# Mutating an antibody Fv against the pilin ComGD

The target was ComGD, a minor pilin of the competence type IV pilus of Enterococcus; the sequence used may cover a single domain. Its site consisted of strands and connecting loops, with acidic side chains lying among polar, aromatic and aliphatic ones.

Target sequence: VLAFSAWKNELAVYQFFSQFEKRIYSTQKIAIVNQIQTGFYWNSEENQIIFHVPNPDKINWEVLDIPDEFTLKRHASITFAAGTGNESSLKAYQFYWEEKGQTITYQFQMGSGRYTKRIE

Starting Fv: VH: QVHLVQSGSELKKPGASVKVSCKASGYTFTRKLFKWVRQAPGQGLEWMGWIRKDGRQTAYAQGFTGRFVFSLDTSVDTAFLEISSLKTEDTGIYYCATIFKVPKDGRGETGQLQEVWGRGTLVTVSS VL: QSVLTQPPSASGTPGQSVNISCSGSSSSGWIVNVYWYQQLPGTAPKLLIYRNDVRESGVPDRFSGSKSDTSASLAISGLRSEDEADYYCATEDVRLDVSLFGGGTKLTVL

Computed backbone of the complex, before any changes:
Amino acid sequence: VLAFSAWKNELAVYQFFSQFEKRIYSTQKIAIVNQIQTGFYWNSEENQIIFHVPNPDKINWEVLDIPDEFTLKRHASITFAAGTGNESSLKAYQFYWEEKGQTITYQFQMGSGRYTKRIE
Amino acid sequence: QVHLVQSGSELKKPGASVKVSCKASGYTFTRKLFKWVRQAPGQGLEWMGWIRKDGRQTAYAQGFTGRFVFSLDTSVDTAFLEISSLKTEDTGIYYCATIFKVPKDGRGETGQLQEVWGRGTLVTVSS
Amino acid sequence: QSVLTQPPSASGTPGQSVNISCSGSSSSGWIVNVYWYQQLPGTAPKLLIYRNDVRESGVPDRFSGSKSDTSASLAISGLRSEDEADYYCATEDVRLDVSLFGGGTKLTVL
């Protein structure tokens, strides 16, 4: 029972990070291609990442639930500049996976909007 | 299926303290967020803040960062709101609410939200 | 400071439709994830709509939500006398990691 439950949690975790990374990329590309400011942030009450794209056609895509297995240790409002897609601040998202004792960090680099991912 | 049972009405004098309880039943308590909302007599709703994850994460709205303390006791599935140095303007109904999600159809990307409210606890502060 | 603005009152007759608006001045001027609550007299609030347009379980489909970048609307069709209540919109203030409520709209069914 516990092993089976842990396996289901691992699959949900991999799916979450896959979607998180895909949506970060898409949100940044929209800022470049459509010449509009975009971004994302943490909605603490629903424990979800909100990807803000000021285009009504994208409304239902904007929400990504964070699995209950995680504690969000670091968060920030990430903004991708219109046209360049650059983020001017050094910010991070850090997820703590309590059952595994692992920390997953997305470190955004100053001036690019790119990030590095570390799992510790 | 999930119920929140709040403690009964309180009548207090200015300067006293009060501790409101909010007991959850019908589900596993861990990993849940509890929210607190105040409604002064004849006024609208006012978010006070929230607590989750065995009390390790909290946030307090502006105006609630001093005398108001949220806590959790997961051993009895109960959230608490403690108000110290009570003032007459603290008079009102204090609601607790909890939010949790389940996968809607097993896909895992977006959960079906459930939000359950307690019936409220009237706290009256008068001299 | 973030503010959600609602009309203080609204009214309609049984069978009609009514819209209740909610507009925001969040730190970015965007409203992204809007909730709607109903509070019947003497009772706790009840969640009607979350994620802008998703009804919570058991909410009749005559309640619907919609959103633009800076505003949201709750539509109630086929008004019934039991719809007479206070209605609140809410959204998260991302700077504070908490929600804020609009001032509320008192709906009267004549």

Numbering runs sequentially along each chain, without an antibody numbering scheme. Binder residues are marked heavy or light, and all others belong to the target. Every structure and outcome here reflects a computed view of the interface, and none was measured at the bench. Each variant was compared with the parent, meaning the best design up to that point.

## Light N33D/Y35A

Light N33D/Y35A gave a large predicted loss. In CDR-L1, light N33 had hydrogen-bonded to target Q48 and rested against I50, while light Y35 had both packed against and hydrogen-bonded to target E46. The variant could not be placed reliably. Removing a ring and adding negative charge near a glutamate may both have hurt.

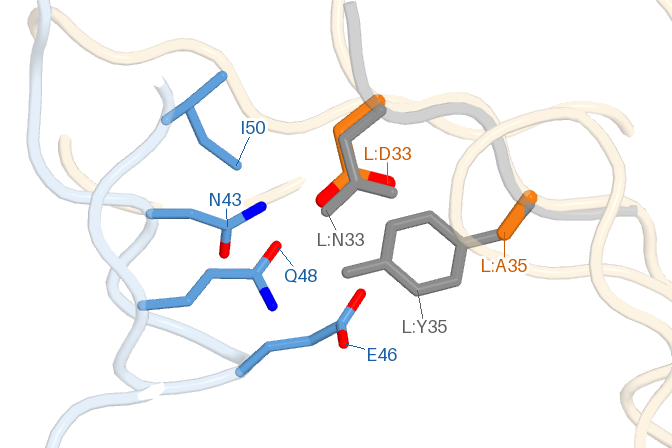
Light N33D/Y35A is overlaid on the parent's pose near target N43, E46, Q48 and I50, with old side chains gray, new ones orange and target residues blue. Here and below, any dashes link polar atoms that lie close in one sampled model; the text follows the consensus of the predictions, so the two can differ.

## Heavy K101R and light N33Q

Heavy K101R with light N33Q brought a predicted gain and became the parent. In CDR-H3, arginine kept the lysine's salt bridge to target D65, packed against that residue and added a hydrogen bond to the E46 backbone. Its broad guanidinium group plausibly suited this oxygen-rich surface. Light Q33 stayed against target I50 but lacked the bond to Q48.

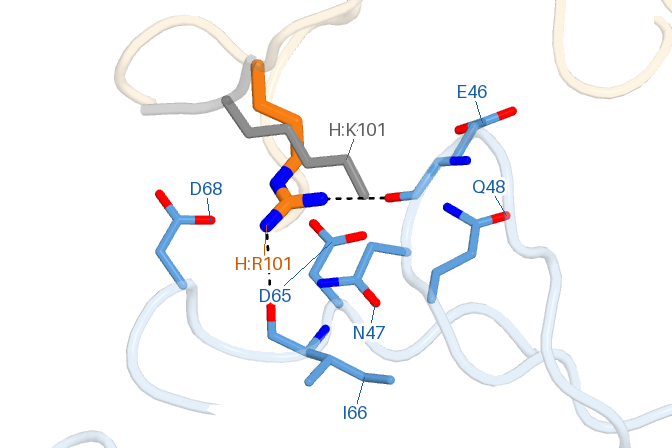
Heavy K101R is shown with target E46, N47, D65, I66 and D68.

## Heavy W50E/Q57F and light E92L

A large predicted loss followed heavy W50E/Q57F with light E92L. In CDR-H2, heavy W50 had covered target W42 and S44, and heavy Q57 had bonded to the L72 backbone. Light E92, in CDR-L3, had hydrogen-bonded to target S44. No dependable pose emerged; trading a large ring for a carboxylate near an acidic loop was one possible cause.

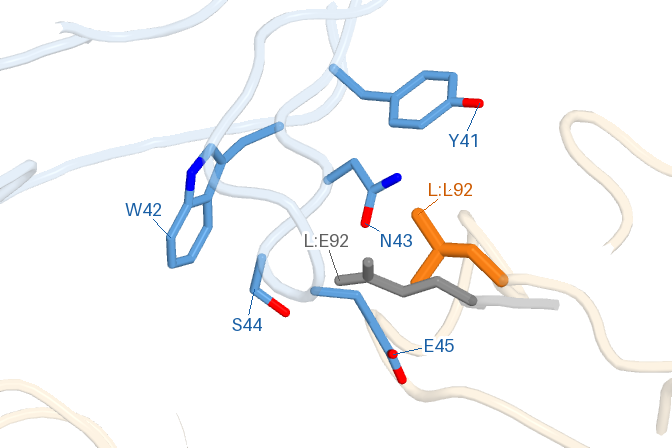
Light E92L is shown beside target Y41, W42, N43, S44 and E45.

## Heavy R52K and light R51G

Pairing heavy R52K with light R51G produced a large predicted loss. Heavy R52 had bonded to the target S44 backbone and touched N47, while light R51, in CDR-L2, had formed a salt bridge with E46. The new arrangement was uncertain, but glycine cannot supply that bridge, and lysine lacks arginine's reach.

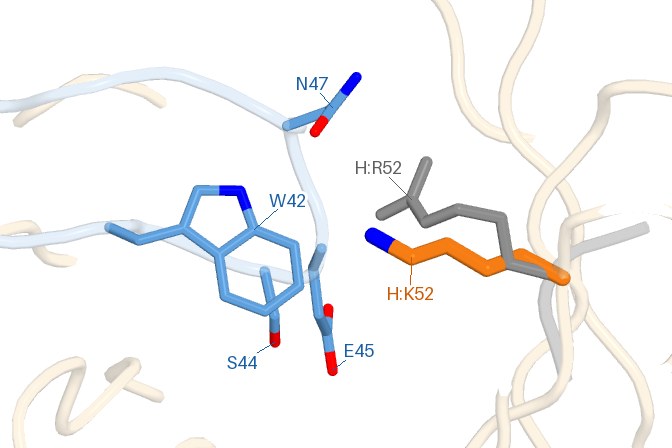
Heavy R52K is overlaid on the parent's pose near target W42, S44, E45 and N47.

## Heavy K35N and light Y35E/D97S

Heavy K35N with light Y35E/D97S led to a large predicted loss. In the parent, heavy K35 paired with target E45, light Y35 bonded to N43 and E46, and light D97 met W42 and H75. The variant found no convincing placement. Losing a positive charge by target E45 while adding a negative one by E46 probably opposed the site's acidity.

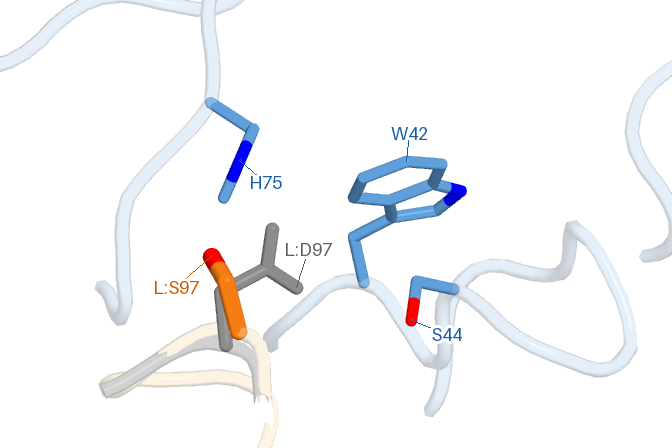
Light D97S is overlaid on the parent's pose beside target W42, S44 and H75.

## Heavy L113P and light D53N

The predicted loss from heavy L113P with light D53N was large. Heavy L113 had packed against target E46, which proline only grazed. Light N53 lost the aspartate's hydrogen bond to target N60 and most of its contact with I59. The bond from light Y35 to target E46 also disappeared, suggesting that the disturbance spread beyond the mutated positions.

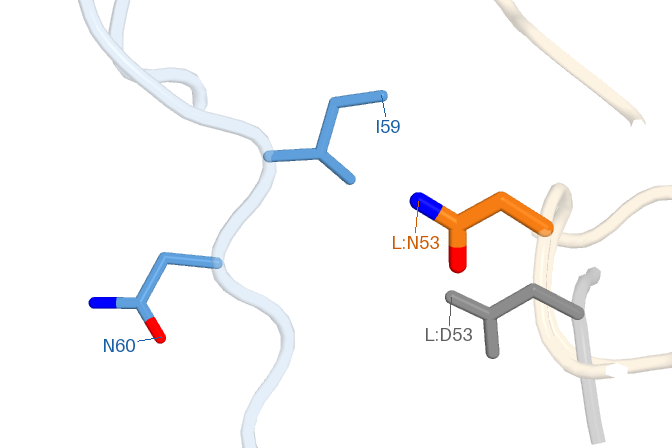
Light D53N is shown with target I59 and N60.

## Light G29Y/R51T/V94G

Light G29Y/R51T/V94G came out as a large predicted loss. Light G29 had made no lasting contact, but light R51 had paired with target E46 and light V94 had leaned on Y41. With no trustworthy pose to inspect, the missing charge and hydrophobic side chain were likely explanations, although a bulky tyrosine might also have disturbed CDR-L1.

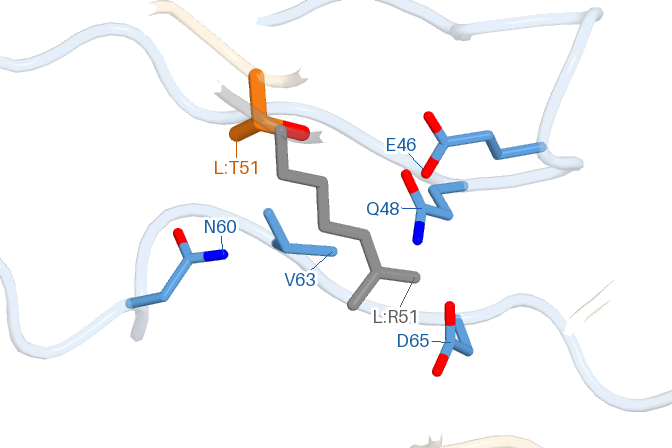
Light R51T is shown among target E46, Q48, N60, V63 and D65.

## Heavy D54E and light Y35D/V94F

Heavy D54E with light Y35D/V94F registered a predicted loss. Heavy position 54 had no steady partner before or after, and light F94 still met target Y41. Light D35, however, gave up the tyrosine's contacts with target N43 and E46, perhaps because it was shorter and negatively charged. New contacts elsewhere, including a salt bridge from heavy K53 to target E98, did not compensate.

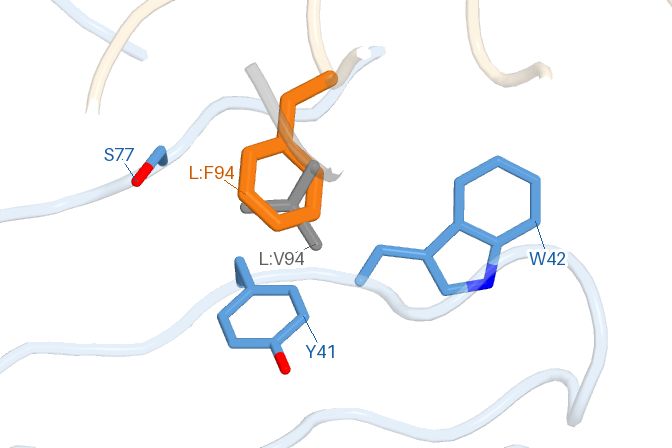
Light V94F is shown beside target Y41, W42 and S77.

## Heavy R31N and light I31L

A predicted loss accompanied heavy R31N with light I31L. In CDR-H1, heavy R31 had lain against target D68 and formed a salt bridge with E98; the shorter, neutral asparagine did neither. Light position 31 remained without a regular contact. Heavy R52 switched from the target S44 backbone to those of D68 and F70, hinting at a shifted fit.

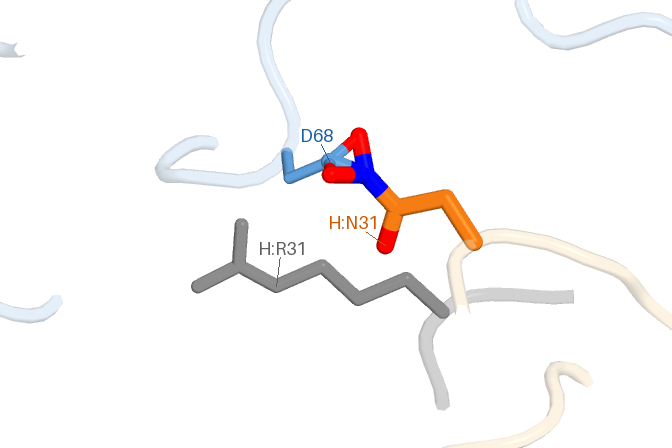
Heavy R31N is shown near target D68, with the parent overlaid on the new pose.

## Heavy R31N and light D53N

Combining heavy R31N with light D53N also gave a predicted loss. The heavy chain again released target D68 and E98, while light N53 failed to maintain contact with I59 and N60. The repeated result pointed toward a useful role for heavy R31, although its replacement was never tested alone.

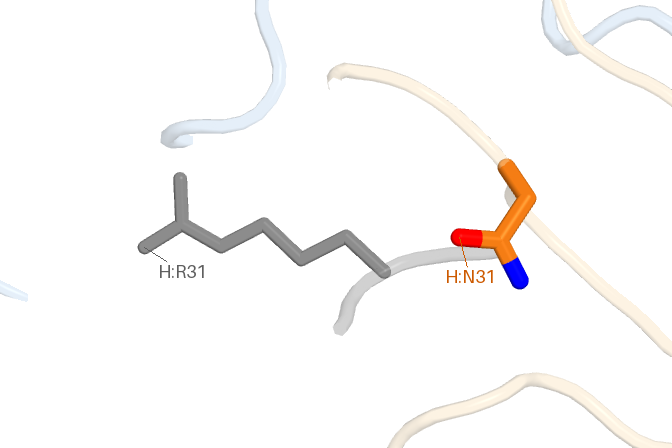
Heavy R31N is shown with the parent overlaid on the new pose and no target residue near enough to draw.

## Heavy R31T and light Y35G/D97I

Heavy R31T with light Y35G/D97I suffered a large predicted loss. The mutations removed the charge that paired with target E98, the ring against E46 and the carboxylate bonded to H75. The pose was unresolved, but none of the replacements offered equivalent chemistry, so several parts of the interface may have weakened together.

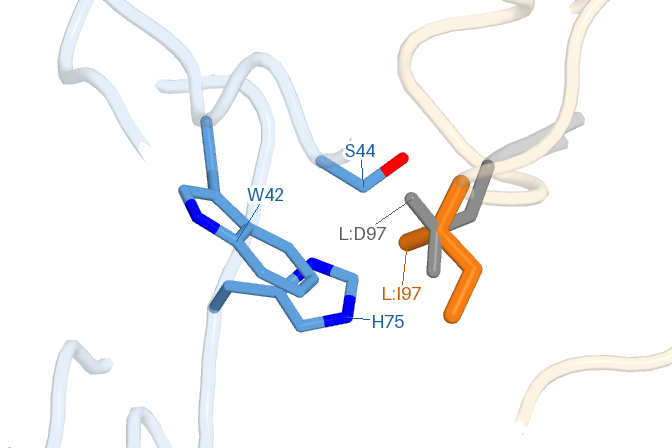
Light D97I is shown with target W42, S44 and H75.

## Light Y35H/R51I

For light Y35H/R51I, the result was a large predicted loss. Both original residues had engaged target E46, and the variant had no reliable placement. Histidine retains a ring but cannot reach as far as tyrosine's hydroxyl, and isoleucine carries no charge, so the glutamate may have been left poorly partnered.

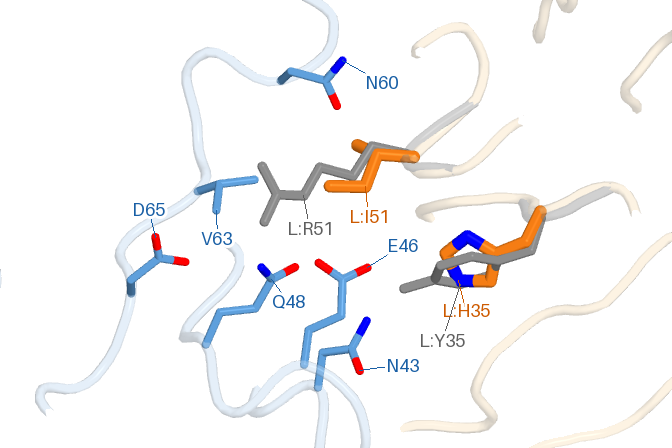
Light Y35H/R51I is overlaid on the parent's pose near target N43, E46, Q48 and D65.

## Heavy R101M and light R51L

Heavy R101M with light R51L caused a large predicted loss. The arginines had formed salt bridges with target D65 and E46, respectively. New contacts could not be assigned with confidence. Since both replacements kept considerable bulk, the result suggested that this acidic patch needed charge and hydrogen-bond donors as well as packing.

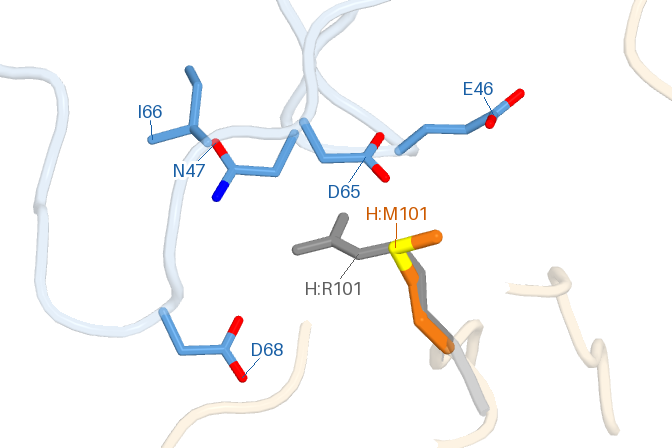
Heavy R101M is overlaid on the parent's pose among target E46, N47, D65, I66 and D68.

## Heavy K35R/L113F and light D97E

A large predicted loss came with heavy K35R/L113F and light D97E. Heavy K35 had met target E45, heavy L113 had met E46, and light D97 had met W42 and H75. Each mutation preserved chemical class while adding size. Crowding was therefore plausible, though no credible pose was available to confirm it.

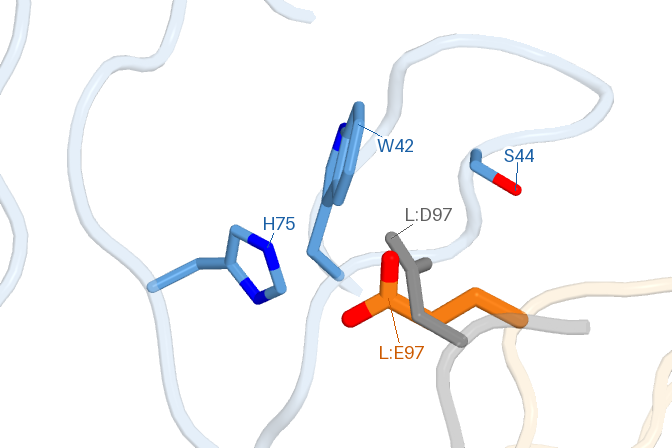
Light D97E is shown beside target W42, S44 and H75.

## Heavy G111S and light I31L/E92L

Heavy G111S with light I31L/E92L yielded a predicted gain, and all three mutations were carried forward. Heavy G111 had only brushed target D65, whereas serine hydrogen-bonded to it through both backbone and side chain. Light L31 made no steady contact. Light L92 kept packing against target N43 but surrendered the glutamate's bonds to S44.

The new bonds, or less negative charge beside the acidic loop, may have helped. Both light mutations had appeared in losing variants, a reminder that a combination's outcome does not settle the value of each member.

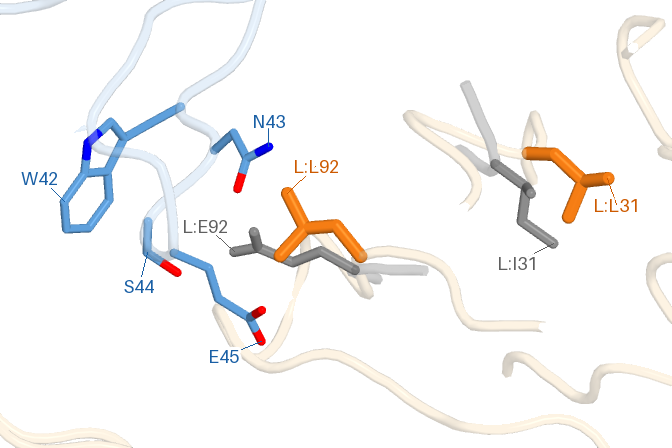
Light I31L/E92L is shown with target W42, N43, S44 and E45.

## Heavy F29S/L113P

Against the new parent, heavy F29S/L113P showed a predicted loss. Neither residue at heavy position 29 engaged the target consistently, and proline again scarcely reached target E46. Heavy R101 also lost its bonds to the target N47 and I66 backbones. Proline may have reshaped CDR-H3, or removing the phenylalanine may have loosened CDR-H1.

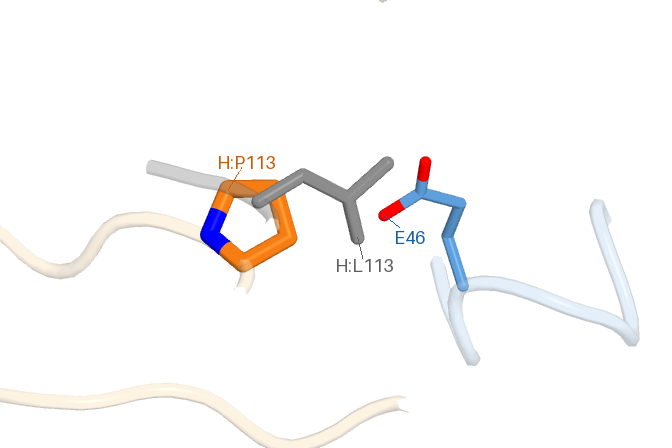
Heavy L113P is shown beside target E46.

## Light S28N/V32G

Light S28N/V32G delivered a predicted gain and was kept. Where serine had lacked a stable partner, light N28 hydrogen-bonded through its backbone to target Q37. Light G32 gave up most of the valine's packing against target Y41. Because the new bond used the backbone, an adjustment of CDR-L1, perhaps allowed by glycine, seemed a reasonable explanation.

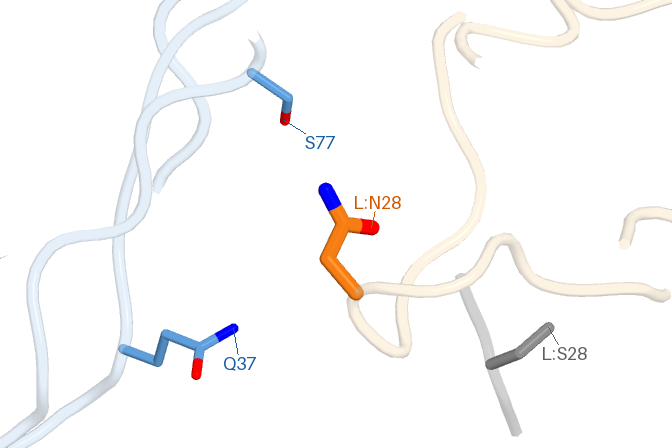
Light S28N is shown near target Q37 and S77, with the parent overlaid on the new pose.

## The resulting Fv

The best design carried heavy K101R/G111S and light S28N/I31L/V32G/N33Q/E92L. It represented a large predicted gain over the start, with moderate confidence in the modelled interface.

Final Fv: VH: QVHLVQSGSELKKPGASVKVSCKASGYTFTRKLFKWVRQAPGQGLEWMGWIRKDGRQTAYAQGFTGRFVFSLDTSVDTAFLEISSLKTEDTGIYYCATIFRVPKDGRGETSQLQEVWGRGTLVTVSS VL: QSVLTQPPSASGTPGQSVNISCSGSSSNGWLGQVYWYQQLPGTAPKLLIYRNDVRESGVPDRFSGSKSDTSASLAISGLRSEDEADYYCATLDVRLDVSLFGGGTKLTVL

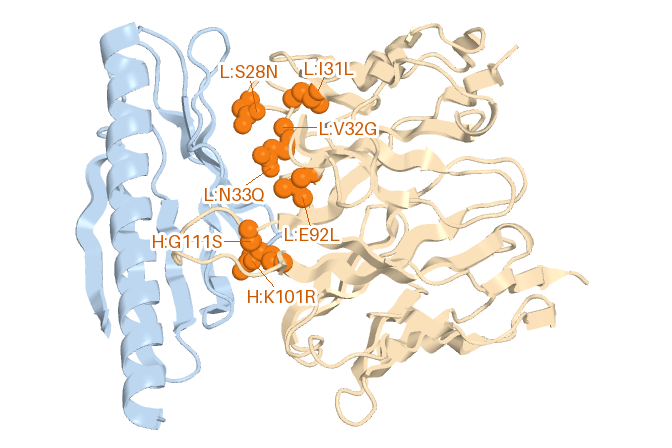
The whole complex is shown with the target pale blue, the binder pale orange and side chains that differ from the start as orange spheres.

## What ComGD wants from a binder

The predictions favored positive charges and hydrogen-bond donors facing the target's acids. Heavy K35 paired with target E45, light R51 with E46, heavy R101 with D68 and heavy R31 with E98. Heavy R101 also bonded to nearby target backbone, while the small, polar heavy S111 engaged target D65. Around target E46, the preferred arrangement included the ring and hydroxyl of light Y35 and the aliphatic side chain of heavy L113.

Beside that acidic patch, the favored design placed heavy W50 against target S44, hydrophobic light L92 and light V94 against Y41, and the short carboxylate of light D97 at H75. The backbone of light N28 reached target Q37.

Because mutations always came in groups, these individual preferences remained inferences. Taken together, the predictions argued against removing the interface arginines, replacing light Y35 or light D97, introducing acids near target E45 and E46, or putting proline at heavy position 113. Even enlarging several contact residues within their chemical class was disfavored, suggesting that side chains here needed to match the site in size as well as charge.